Mutating a nanobody against a DksA/TraR zinc finger protein

The target is a zinc finger DksA/TraR C4-type domain-containing protein: MTVAIHQTEAVADEPLELLRGMLAEQFALHTARLAELAVSEGLPDGGEDQHTLDVLATASRQAIRDAARALQRMAEGTYGLCENCHQSIPLGRLRAMPDARYCTRCRPHIGRRRWT

The starting nanobody, numbered sequentially like the target, is: QVQLVESGGGVVQTGDSLMLSCTVSGHTSGILALGWFRQTPRKQREFVAAILVKVDDPIYGNSVKGRFTVSRDNAKNMVYLRMNSLKPEDTAVYFCAVDKNRKTFSIDPNDWDYWGQGTQVTVSS

Structure prediction before any mutation:
Amino acid sequence: MTVAIHQTEAVADEPLELLRGMLAEQFALHTARLAELAVSEGLPDGGEDQHTLDVLATASRQAIRDAARALQRMAEGTYGLCENCHQSIPLGRLRAMPDARYCTRCRPHIGRRRWT
Amino acid sequence: QVQLVESGGGVVQTGDSLMLSCTVSGHTSGILALGWFRQTPRKQREFVAAILVKVDDPIYGNSVKGRFTVSRDNAKNMVYLRMNSLKPEDTAVYFCAVDKNRKTFSIDPNDWDYWGQGTQVTVSS
Repeated sequence: MTVAIHQTEAVADEPLELLRGMLAEQFALHTARLAELAVSEGLPDGGEDQHTLDVLATASRQAIRDAARALQRMAEGTYGLCENCHQSIPLGRLRAMPDARYCTRCRPHIGRRRWT
Repeated sequence: QVQLVESGGGVVQTGDSLMLSCTVSGHTSGILALGWFRQTPRKQREFVAAILVKVDDPIYGNSVKGRFTVSRDNAKNMVYLRMNSLKPEDTAVYFCAVDKNRKTFSIDPNDWDYWGQGTQVTVSS
């Protein structure tokens, strides 16, 4: 019996370094954004500003989580593999969305299915 | 200038649970992540789990996901690792660690700034 334990469909070295830089920048940008939003939350101005701040903070927290998980997967050698089906995520998709977790086939269950 | 002290290690049986604690003191402003690593003889330290402080959200290593839970209590300056369904493969010295001086997340132990002394966890068959 042969057990194939390998990551042959993971992203190659050259594109990987570029994507790592994009993810590190995403993490840093949204970390700074949360700090800015925390300062704005302390201002005496209005409840509707609070709802907007909550939406923006939620989006930034998600961007931080997604970047951190992608960076973790790079270090573990599994970056670029769909978390559902384990097939390669196309490089073009990763260039457009470096923190993508799923291939196009599996992605419909994440956001598109709700109200289209 | 961050001091970390682990406690709660010991000898347990396969399938048992154990909770490790880490007291975090000193210059604690600006911490990016609070985490746990483990090490067996002849191997490099392996990432176990961390909390991303800015989002208060955990990240887990693949070998412990679903079995371990990392949490913190800011009022007590404590970070915890609850380990369920322990296996002999979990036997290691467990280290509490702090990443304070980076602007991005990493599971590479060389990128973490402060370390505790470690606590031994031994899981018997």

Nothing here is measured in an assay; all structures and effects on binding are a model's predictions.

For binding to the target, is the nanobody variant Leu32→Pro + Ile107→Ser an upgrade or a downgrade?

Prediction: A large downgrade. In the starting design, CDR1's Leu32 rests on target Phe27, and CDR3's Ile107 on target Gln72 and Ala75. The variant cannot be placed reliably. Proline may distort its loop and serine offers less nonpolar surface, but either could be responsible. The starting design remains the incumbent, the design on which the next variant is built.

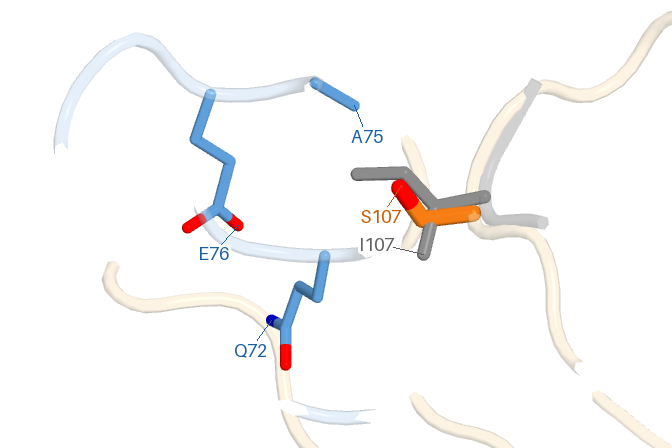
Ile107→Ser, laid onto the earlier pose, with the old side chain gray, the new one orange and target Gln72, Ala75 and Glu76 blue. The close-ups each come from a single predicted structure, whose polar contacts are dashed; the description keeps to bonds found in a majority of the models.

Does Thr104→Trp + Phe105→Leu make a better binder, a worse binder or an equivalent one?

Prediction: A far worse binder. In the incumbent's CDR3, Thr104 meets target Ala24, while Phe105 lies against target Phe27 and Ala68. No trustworthy arrangement emerges for the variant. The lost phenyl ring may matter, as may tryptophan's bulk beside the target helix.

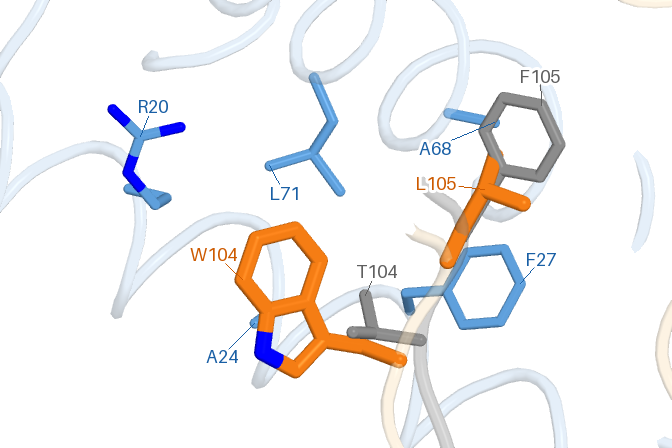
Thr104→Trp + Phe105→Leu, with target Ala24, Phe27, Ala68 and Leu71.

How should Lys54→Leu + Arg102→Lys bind relative to the incumbent?

Prediction: Likely improved. CDR2's Lys54 touches target Thr31; leucine keeps that contact and adds target Leu34, plausibly a better match for a nonpolar side chain. In CDR3, Arg102 has no steady partner and its replacement only grazes target Phe27. Binder Ile59 loses contact with target Ala68. Neither mutation is tested alone, and both pass into the new incumbent.

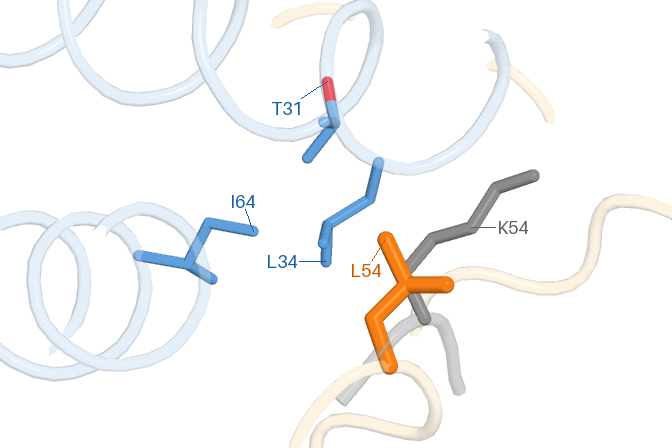
Lys54→Leu, with target Thr31, Leu34 and Ile64.

In short, what is the expected effect of Leu54→His + Phe105→Ser on binding?

Prediction: Expected to diminish binding greatly. The variant has no dependable placement, so its contacts are unknown. Polar side chains replace both the leucine against target Thr31 and Leu34 and the ring against target Phe27 and Ala68, probably weakening nonpolar packing in CDR2 and CDR3 together.

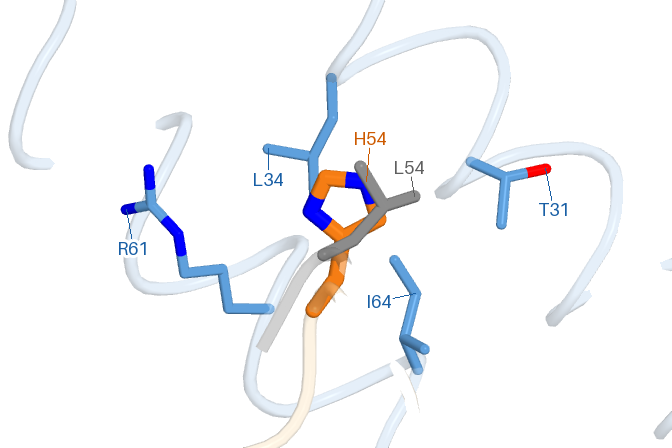
Leu54→His, laid onto the earlier pose, with target Thr31, Leu34, Arg61 and Ile64.

Is Leu54→Arg + Val55→Leu an upgrade or a downgrade?

Prediction: A downgrade. Binder Arg54 still reaches target Leu34 but trades Thr31 for Ala35. Next door in CDR2, Leu55 meets target Arg61, Ile64 and Arg65, just as valine does. The extra bulk finds no new partner, and a positive charge may suit the surface around target Leu34 poorly.

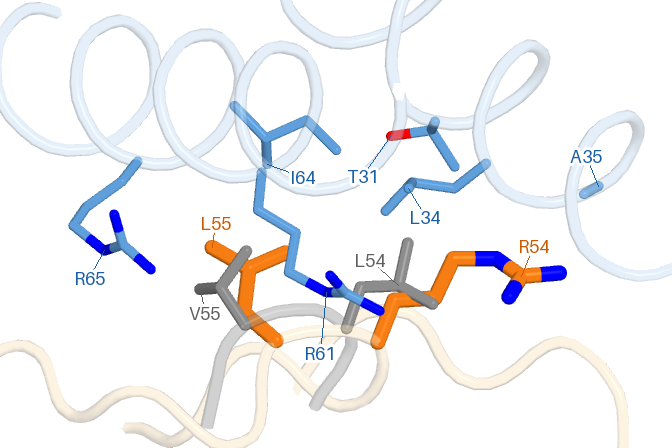
Leu54→Arg + Val55→Leu, with target Thr31, Leu34, Ala35, Arg61, Ile64 and Arg65.

Is Val55→Lys + Ile59→Val a better binder, a worse binder or equivalent?

Prediction: A much worse binder. The model finds no convincing fit. Lysine replaces a valine lying against target Arg61, Ile64 and Arg65, so charge repulsion is a reasonable suspicion. Shortening CDR2's Ile59, which rests on target Gln72, may also contribute.

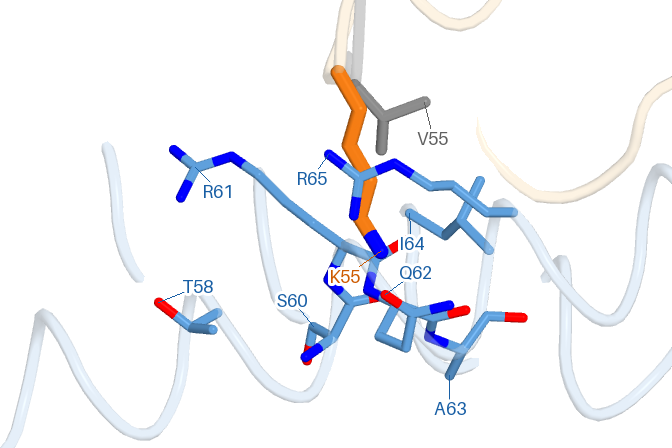
Val55→Lys, laid onto the earlier pose, with target Arg61, Ile64 and Arg65.

Where should Ile59→Thr + Thr104→Met stand relative to the incumbent?

Prediction: Likely comparable. Binder position 59 exchanges packing against target Gln72 for a hydrogen bond to it. Binder Met104 keeps target Ala24 and stretches to Leu71. The mutations may each be neutral or may cancel, and neither is carried forward.

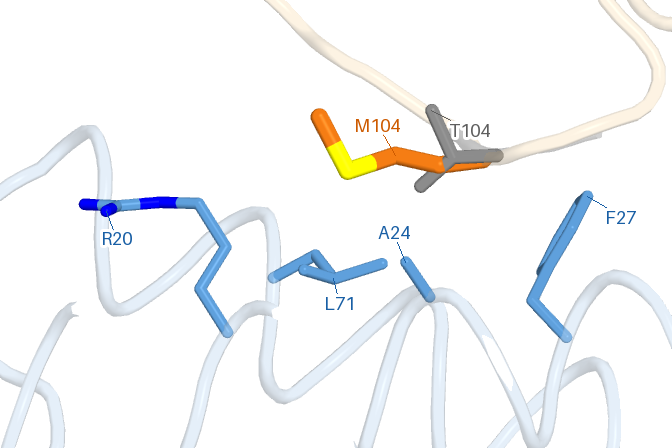
Thr104→Met, with target Arg20, Ala24, Phe27 and Leu71.

What effect on binding should we expect from Asp57→Tyr + Ile107→Val?

Prediction: Expected to diminish binding sharply. CDR2's Asp57 lies against target Arg65 and forms a salt bridge with it, which neutral tyrosine cannot do. Valine shortens the side chain spanning target Gln72, Ala75 and Glu76. Either loss could matter, but the variant's position is too uncertain to tell.

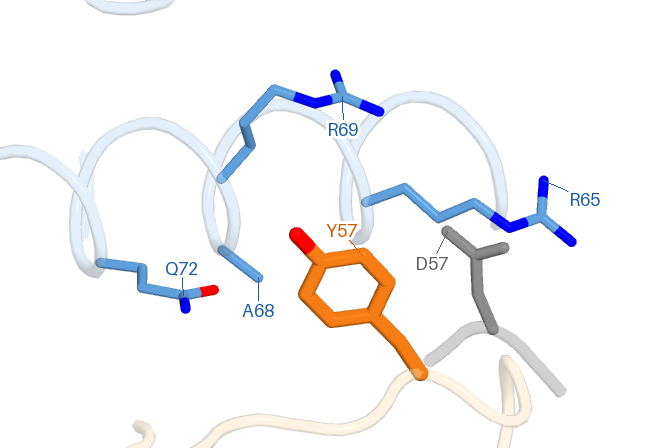
Asp57→Tyr, with target Arg65, Ala68, Arg69 and Gln72.

Would you call Lys103→Val + Phe105→Trp an upgrade or a downgrade?

Prediction: A downgrade. CDR3's Lys103 only brushes target Ala24, Phe27 and Ala28, whereas valine settles on Ala28. Binder Trp105 keeps target Phe27 and Ala68 and adds Leu71, but binder Ile107 loses target Glu76. Perhaps accommodating the larger ring shifts the loop, costing more than the added contacts return.

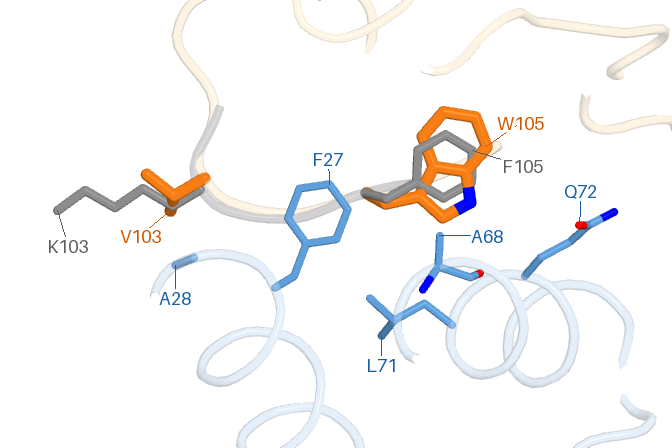
Lys103→Val + Phe105→Trp, with target Phe27, Ala28, Ala68 and Leu71.

Does Leu32→Asn + Pro109→Ala give a better, worse or equivalent binder?

Prediction: A better binder. Binder Asn32 lies against target Phe27 as leucine does, and CDR3's position 109 has no lasting target contact before or after. The contacts do not explain the gain, though a change in loop shape or flexibility might. Both mutations join the incumbent.

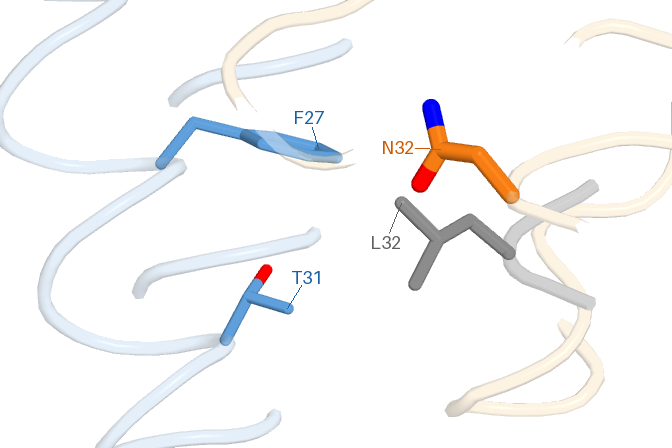
Leu32→Asn, with target Phe27 and Thr31.

How should Leu52→Tyr + Leu54→Val compare with the incumbent?

Prediction: Likely severely impaired. CDR2's position 52 still meets target Phe27, while the shorter Val54 keeps target Leu34 but gives up Thr31. Binder Asn32 loses target Phe27, and binder Ile59 and Ile107 lose target Gln72, although binder Phe105 gains target Leu71. Such scattered changes suggest that resizing these side chains disturbs how the whole nanobody sits.

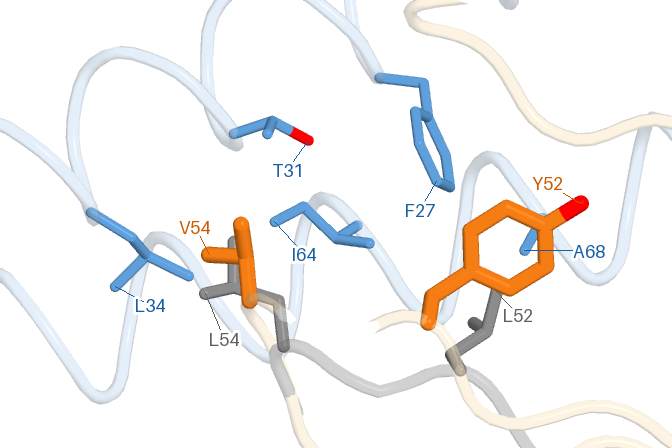
Leu52→Tyr + Leu54→Val, with target Phe27, Thr31, Leu34, Ile64 and Ala68.

Briefly, what should Leu54→Met + Ile107→Phe do to binding?

Prediction: Expected to diminish it greatly. Methionine preserves leucine's contacts with target Thr31 and Leu34. Binder Phe107 keeps target Gln72 and Ala75 but not Glu76, and binder Phe105 loses target Ala68. A rigid ring at 107 may displace CDR3, though methionine cannot be cleared of blame.

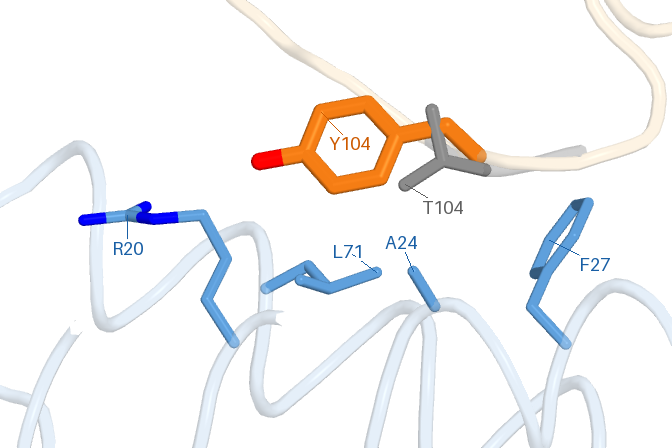
Ile107→Phe, with target Leu71, Gln72, Ala75 and Glu76.

Is Ile59→Tyr + Thr104→Tyr an upgrade or a downgrade for binding?

Prediction: A downgrade. Binder position 59 moves from target Gln72 to Ala68, while position 104 keeps target Ala24 and adds Arg20 and Leu71. The rings may be too bulky to fit comfortably, or the lost Gln72 contact may outweigh the wider reach.

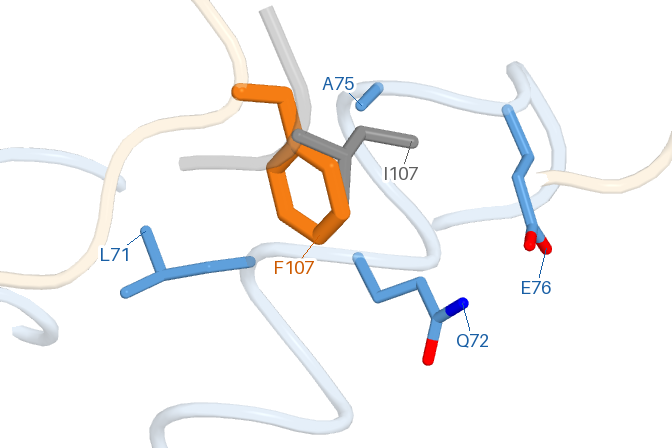
Thr104→Tyr, with target Arg20, Ala24, Phe27 and Leu71.

How do you judge Ile59→Glu + Thr104→Ile: better binder, worse binder or equivalent?

Prediction: A far worse binder. Instead of resting on target Gln72, binder Glu59 merely skims it and target Arg65, Ala68 and Arg69. Binder Ile104 adds target Leu71 to Ala24, but binder Leu52 loses target Phe27, and the nanobody's own Lys65 comes near target Arg69. Looser packing and repulsion between those positive charges are plausible causes.

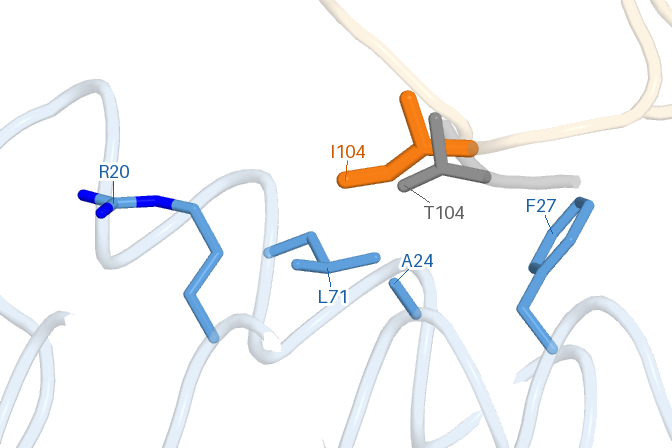
Thr104→Ile, with target Arg20, Ala24, Phe27 and Leu71.

How should Asp57→Gln + Ile59→Gly fare relative to the incumbent?

Prediction: Likely greatly impaired. The nanobody adopts a different pose. Its residue 57 leaves target Arg65 for Ala24, Phe27 and Leu71, and residue 59 leaves target Gln72 for glancing contact with Phe27 and Thr31. This suggests that the aspartate, the isoleucine or both help hold the original orientation.

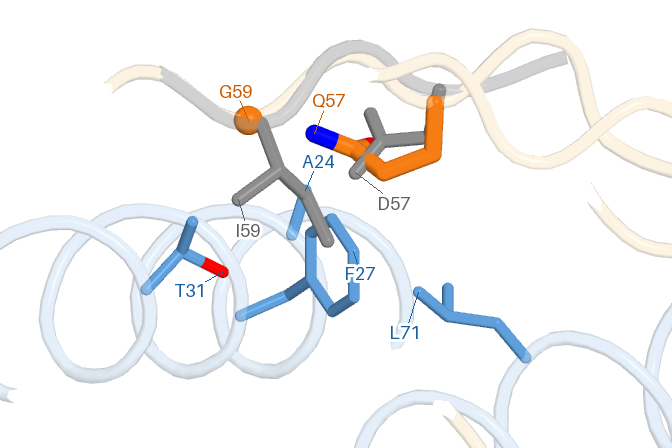
Asp57→Gln + Ile59→Gly, with the old binder laid onto the new pose beside target Ala24, Phe27, Thr31 and Leu71.

The best design overall carries Leu32→Asn + Lys54→Leu + Arg102→Lys + Pro109→Ala. It is predicted to be far better than the start, and its interface is modelled with confidence.

Its sequence is: QVQLVESGGGVVQTGDSLMLSCTVSGHTSGINALGWFRQTPRKQREFVAAILVLVDDPIYGNSVKGRFTVSRDNAKNMVYLRMNSLKPEDTAVYFCAVDKNKKTFSIDANDWDYWGQGTQVTVSS

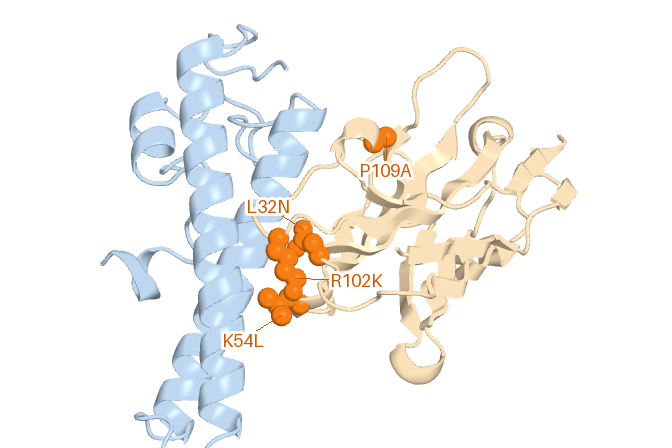
The final complex, with the target pale blue, the binder pale orange and side chains that differ from the start as orange spheres.

What, then, does this target want from a binder? The predictions favor moderately sized nonpolar side chains against its helices: Leu54 on target Thr31 and Leu34, Val55 on target Arg61, Ile64 and Arg65, and Ile107 on target Gln72, Ala75 and Glu76. Target Phe27 gathers the binder's Asn32, Leu52 and aromatic Phe105, which also reaches target Ala68. Every variant replacing Phe105, Val55 or Ile107 fares worse, although paired mutations leave each individual preference an inference.

Around that core, the predictions favor keeping the binder's acidic Asp57 beside target Arg65, and Ile59, or possibly a hydrogen-bonding threonine, at target Gln72. The framework supplies hydrogen bonds from the Tyr60 backbone to target Gln72 and from Asn62 to target Glu76, while CDR3's Lys102, Lys103 and Thr104 line target Thr31, Ala28 and Ala24.

The predictions argue against positive charge at binder positions 54 and 55, against losing the acid at 57, and against new or larger rings at 52, 59, 104, 105 and 107. Nor do they reward reach for its own sake: no variant that adds a contact with target Leu71 improves on its incumbent.